# Designing an antibody against a putative pterin-4-alpha-carbinolamine dehydratase

How can an antibody grip a surface where positive and negative charges sit side by side? That is the problem on this putative pterin-4-alpha-carbinolamine dehydratase, where the site spans a helix, a short loop and a strand. Charged groups are well served by water, so a binder that covers them must offer partners in return.

Target sequence: MEDFEKEIKDLAGWEKVENKLKKDFKFKDFIEAFSFVTRIALISEKMNHHPDITISYNSVHIDLTTHDINSVSKNDIILAGKIEELI

Starting antibody Fv: VH: EVQLVESGGGLVQPGGSLRLSCAASGFTEETGYSNWVRQAPGKGLEWVSYISSSGSSKYYADSVKGRFTISRDNAKNSLYLQMNSLRAEDTAVYYCARESYEWVGGRHFSIMKYWGQGTLVTVSS VL: DIVMTQSPLSLPVTPGEPASISCRSSQSLLSSNGYNYLDWYLQKPGQSPQLLIYLASIRASGVPDRFSGSGSGTDFTLKISRVEAEDVGVYYCMQDYDDYTFGQGTRLEIK

HC and LC mark heavy- and light-chain residues, numbered sequentially along each chain; residues without a chain label are the target's. The helix presents E5, K6, K9 and D10, the loop L11, A12 and G13, and the strand E15, K16 and V17.

Every structure and effect here is computed, with the modelled interface as the basis for judgment, and none is measured. Each mutant is compared with the parent sequence, the best design up to that point.

## HC H108->N + LC D99->L

HC H108 rests against A12, while LC D99 sits near the similarly charged E5. What happens with asparagine and leucine there?

Prediction: The effect is neutral. HC N108 only grazes D10 and A12, and LC L99 has no lasting contact. Acidic LC D98 is no longer near E5 either, so reduced repulsion may offset lost packing.

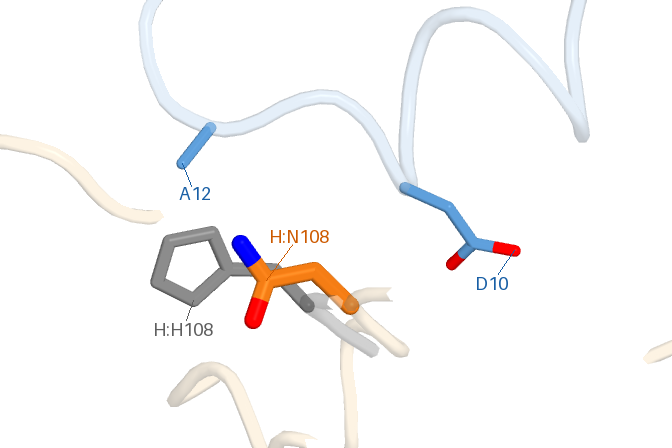
HC H108->N near D10 and A12, with the old side chain gray, the new one orange and target residues blue. Dashes in these pictures mark polar contacts in a single prediction; the text counts only contacts that most of the models share.

## HC Y50->A

In CDR-H2, HC Y50 hydrogen-bonds to E5 and lies against E5 and K9. Can alanine stand in?

Prediction: The effect is negative, and the complex cannot be placed reliably. A methyl group probably leaves a gap where the ring and hydroxyl meet the helix.

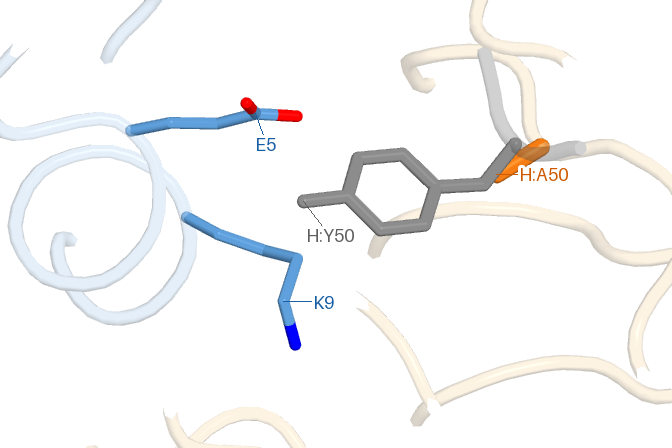
HC Y50->A with E5 and K9.

## HC Y50->A + HC Y59->D

HC Y59, like HC Y50, leans on E5. What if these tyrosines become alanine and aspartate?

Prediction: This pair has a negative effect. HC A50 makes no stable contact, HC D59 brings negative charge toward E5, and HC Y101 loses its hold on K9 and D10. A new hydrogen bond from HC E30 to the G13 backbone apparently cannot compensate.

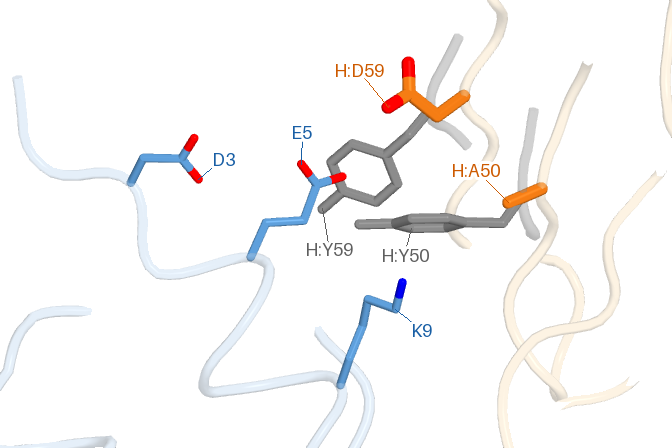
HC Y50->A + HC Y59->D with D3, E5 and K9.

## HC S53->A + HC Y101->T

HC S53 hydrogen-bonds to E15 through backbone and side chain. In CDR-H3, HC Y101 bonds to the K9 backbone and covers D10 and A12. How do smaller residues fare?

Prediction: The effect is strongly negative, with no trustworthy binding geometry. Alanine lacks the hydroxyl and threonine the reach, so either could be responsible.

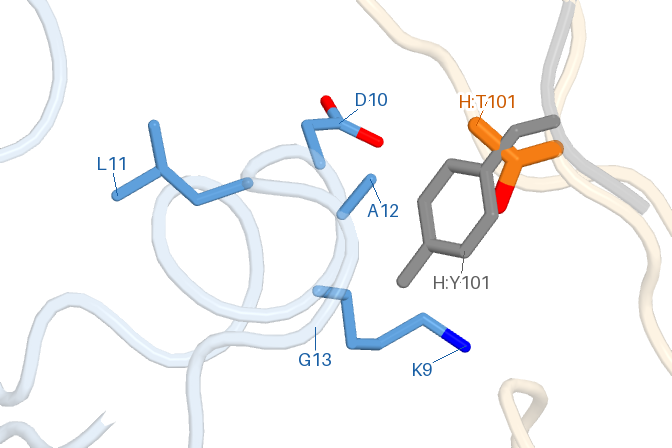
HC Y101->T with the stretch from K9 to G13.

## HC S57->A + HC Y59->F

HC S57 just brushes K16, and HC Y59 rests on E5. What does removing their hydroxyls do?

Prediction: The result is neutral. HC F59 still rests on E5, suggesting that its hydroxyl is dispensable. HC A57 has no regular contact, and HC S52 loses its bond to E15.

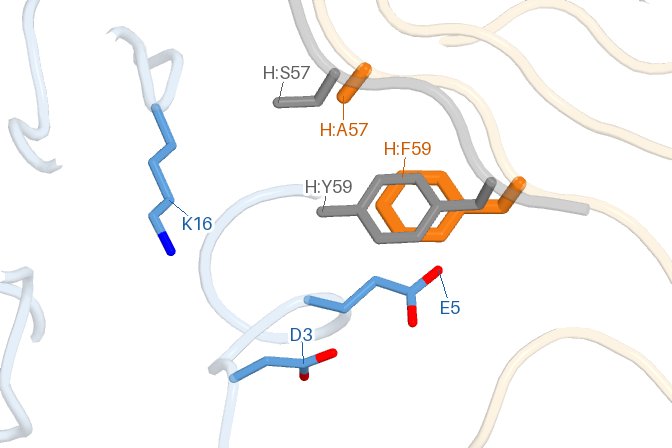
HC Y59->F + HC S57->A with D3, E5 and K16.

## HC T31->D

HC T31, in CDR-H1, has no persistent target contact. Does an acid here matter?

Prediction: Essentially nothing changes. The aspartate also finds no partner, and probably stays in water.

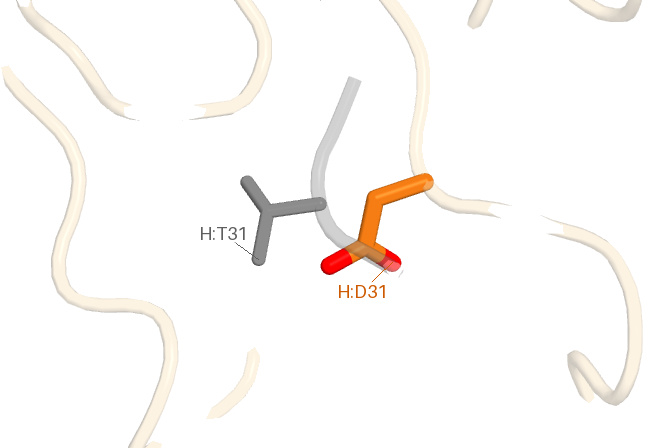
HC T31->D, with no target residue close enough to draw.

## HC S57->D + LC D96->R

HC S57 skims K16, while LC D96, in CDR-L3, forms a salt bridge with K6. What follows from adding one charge and reversing another?

Prediction: The net effect is neutral. HC D57 stays marginal at K16, and LC R96 scarcely reaches K6 and D10. New packing by LC Y97 on K6 and LC Y100 on K9 may make up for the missing bridge.

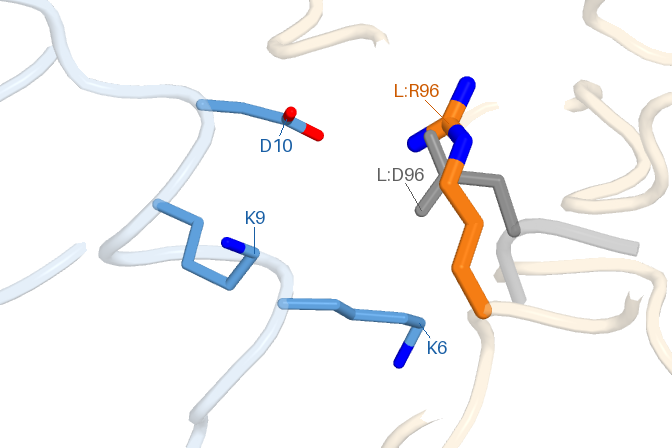
LC D96->R with K6, K9 and D10.

## HC S52->N + LC Y100->L

HC S52 hydrogen-bonds to E15, and LC Y100 to K9. What do asparagine and leucine make of these positions?

Prediction: The mutant is level with the parent sequence. Both new residues make only faint contact, and HC S53 loses its side-chain bond to E15. The remaining partners of E15 and K9 may suffice.

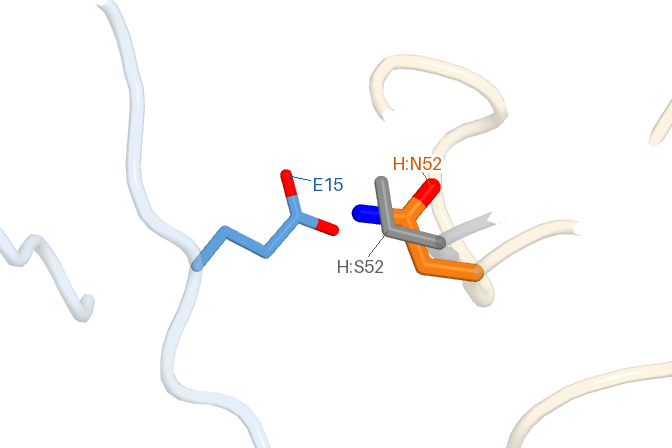
HC S52->N with E15.

## HC Y101->D + HC F109->K

HC Y101 spans K9, D10 and A12, while HC F109 lightly touches D10. What if both rings give way to charges?

Prediction: A large negative effect follows, and no dependable complex emerges. Lost ring packing or an acid near D10 could explain it, though the lysine may also contribute.

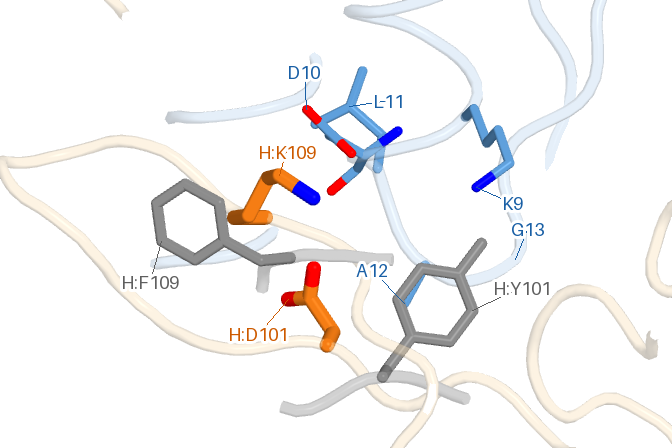
HC Y101->D + HC F109->K with the stretch from K9 to G13.

## HC S56->M

HC S56 hydrogen-bonds to E15 and the K16 backbone. How does a longer, nonpolar side chain do?

Prediction: The effect is neutral. Methionine settles against V17, while HC S53 and HC S54 lose part of their bonding to E15. Hydrophobic contact seems to repay the polar losses.

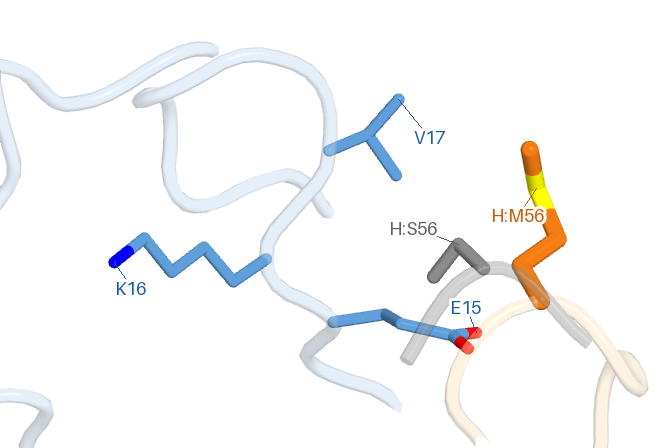
HC S56->M with E15, K16 and V17.

## LC D96->T

LC D96 pairs its charge with K6. What does uncharged threonine do there?

Prediction: Here the effect is negative. Threonine makes no lasting contact, although LC Y100 gains packing on K9. In this parent sequence, the salt bridge seems to need more compensation than that.

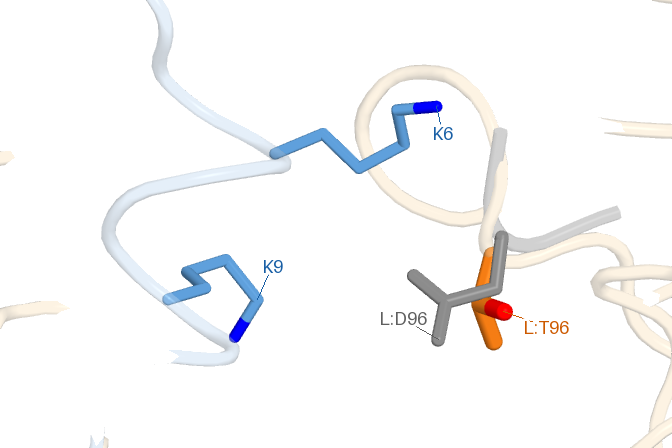
LC D96->T with K6 and K9.

## HC T31->D + HC S54->K

HC T31 has no regular partner, while HC S54 bonds to E15 through backbone and hydroxyl. How does an acid-and-base pair fare?

Prediction: The effect is positive, and this mutant becomes the parent sequence. HC K54 keeps the backbone bond and lies along E15, plausibly helped by its opposite charge, though no salt bridge appears. HC D31 remains free and was neutral alone, making lysine the likelier contributor.

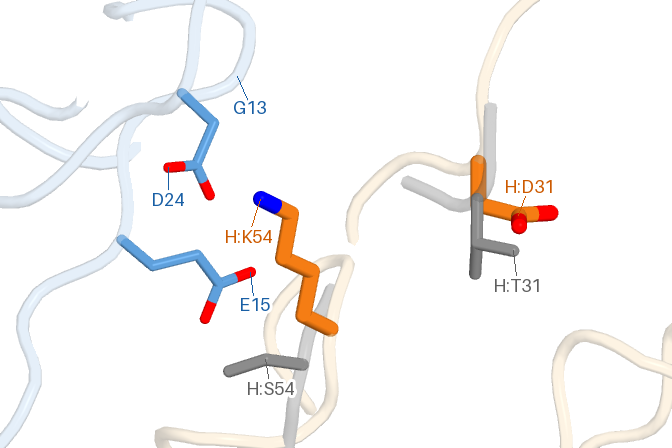
HC S54->K + HC T31->D with G13, E15 and D24.

## HC Y59->H

HC Y59 sits against E5. What about a smaller, more polar ring?

Prediction: It makes little difference. Histidine hardly meets E5, and HC Y50 stops packing there, but LC D99 is no longer near that acid. These changes may cancel.

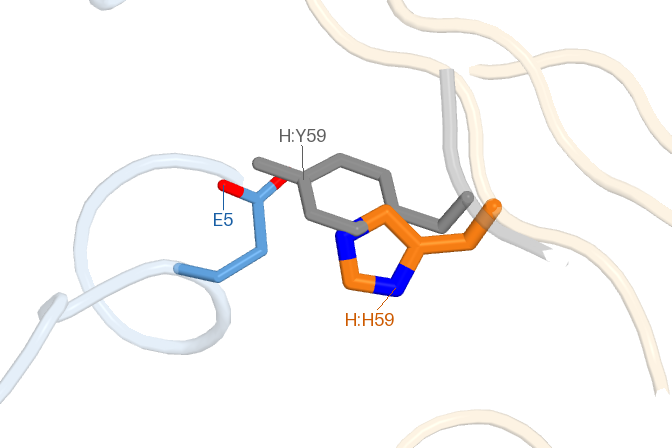
HC Y59->H with E5.

## HC E99->D

In CDR-H3, HC E99 lies against K9 and forms a salt bridge with it. What does a shorter acid do?

Prediction: Shortening has a positive effect and is carried forward. The bridge survives without the packing; HC S56 gains packing on E15, and HC Y50 loses it on E5. Aspartate may hold the charge with less flexibility, but the contacts give no clear explanation.

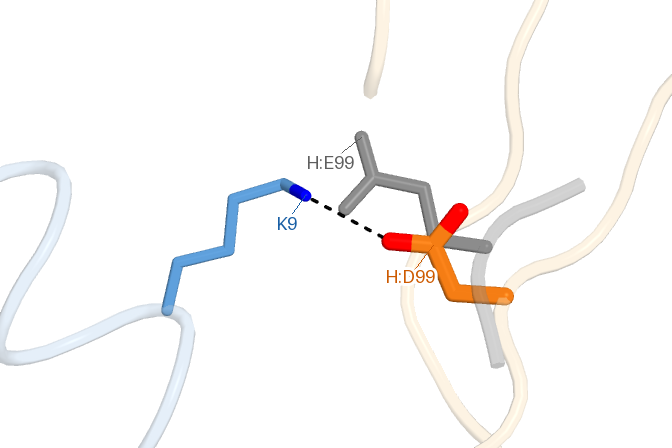
HC E99->D with K9.

## HC Y59->S + LC D96->W

HC Y59 rests on E5, and LC D96 now bridges K6 and K9, with a backbone hydrogen bond to K6. What if one shrinks and the other grows?

Prediction: The effect is sharply negative, leaving the binding arrangement uncertain. Tryptophan may crowd the lysines, or serine may leave E5 uncovered; the pair cannot separate these causes.

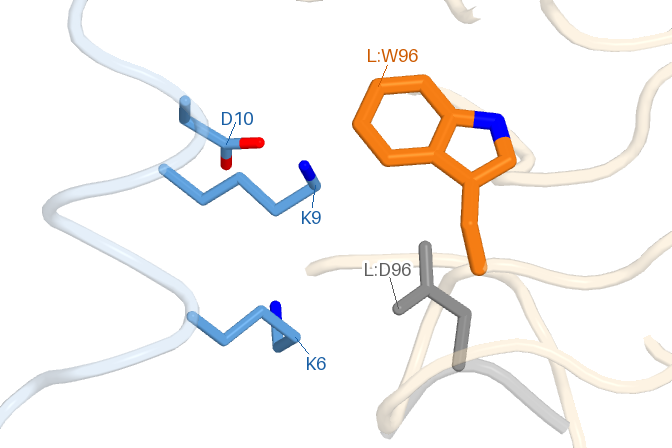
LC D96->W with K6, K9 and D10.

## LC D99->L

LC D99 lies near the like charge of E5. What does leucine do on its own?

Prediction: The outcome is neutral. Leucine finds no partner, HC Y59 takes over the E5 hydrogen bond from HC Y50, and HC Y101 loses its bond to the K9 backbone. Any relief from repulsion appears small or offset.

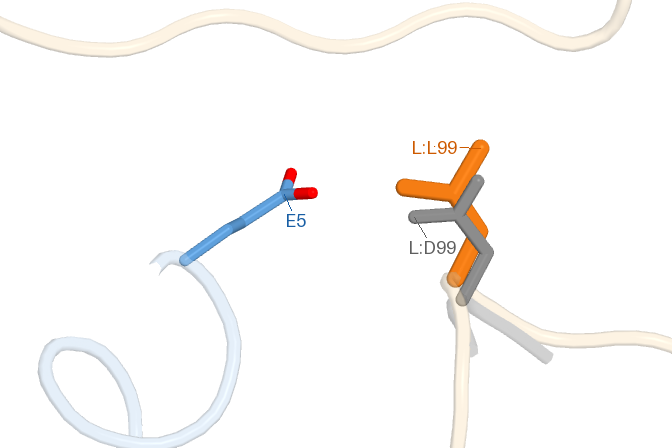
LC D99->L with E5.

## HC Y50->W

HC Y50 bonds to E5 and leans on K9. How does a larger aromatic compare?

Prediction: Its effect is negative. Tryptophan lies on E5 without the hydrogen bond or the K9 contact. LC D96 gains packing on K6, but HC S53 loses a bond to E15 and HC Y101 releases K9 and D10, suggesting that the extra bulk shifts the interface.

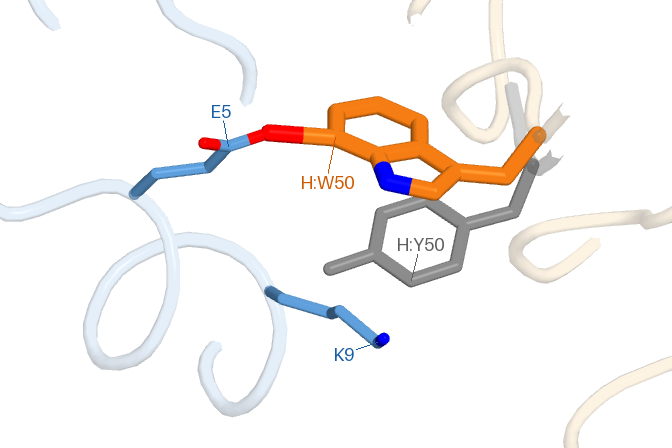
HC Y50->W with E5 and K9.

## HC S57->N + LC D96->T

HC S57 grazes E15 and K16, while LC D96 holds K6 and K9 by salt bridges. What do asparagine and threonine do together?

Prediction: The effect is positive, and both substitutions are kept. HC N57 packs against K16 and takes over the bond to its backbone from HC S56. LC T96 only brushes K6, but HC S110 gains a bond to K9, HC D31 meets G13, and HC S52 packs on E15. Threonine alone was negative earlier, so asparagine may drive the gain, though the parent sequence has also changed.

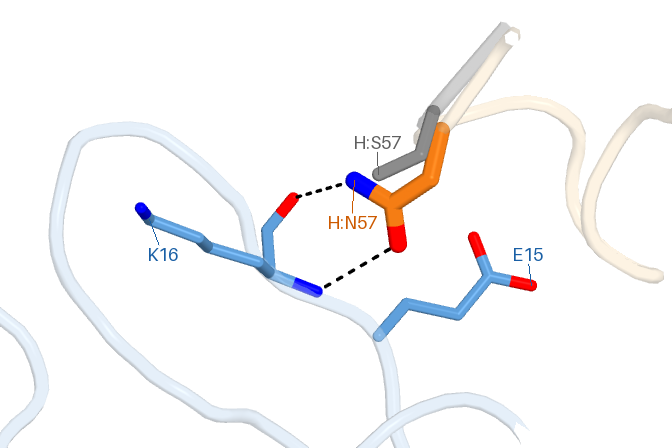
HC S57->N with E15 and K16.

## The final design

The best design carries HC T31->D + HC S54->K + HC S57->N + HC E99->D + LC D96->T. It is predicted to be far better than the start, with a confidently modelled interface.

Final sequence: VH: EVQLVESGGGLVQPGGSLRLSCAASGFTEEDGYSNWVRQAPGKGLEWVSYISSKGSNKYYADSVKGRFTISRDNAKNSLYLQMNSLRAEDTAVYYCARDSYEWVGGRHFSIMKYWGQGTLVTVSS VL: DIVMTQSPLSLPVTPGEPASISCRSSQSLLSSNGYNYLDWYLQKPGQSPQLLIYLASIRASGVPDRFSGSGSGTDFTLKISRVEAEDVGVYYCMQTYDDYTFGQGTRLEIK

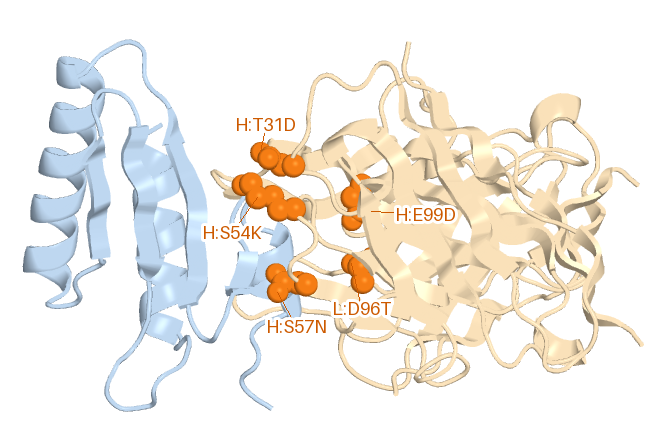
The final complex, with the target pale blue, the binder pale orange and changed side chains as orange spheres.

## What does this target want from a binder?

On the helix, the predictions favor a short acid at HC 99 for K9 and tyrosine at HC 50, reaching E5 and K9 as neither alanine nor tryptophan does. HC Y101 covers the helix end and loop, and a ring at HC 59 seems safest, although the evidence against other residues at these positions comes from paired substitutions. In the final model, HC R107 and LC Y37 also meet D10, while LC Y37 and LC Y97 flank K6.

Along the strand, the predictions favor hydrogen-bond donors around E15, with serines at HC 52, 53 and 56 and probably lysine at HC 54. Asparagine at HC 57 reaches the K16 backbone.

They disfavor resizing HC Y50, stripping the ring from HC Y101, or removing the LC D96 salt bridge without gains elsewhere. Removing the like charge at LC 99 brings no predicted benefit.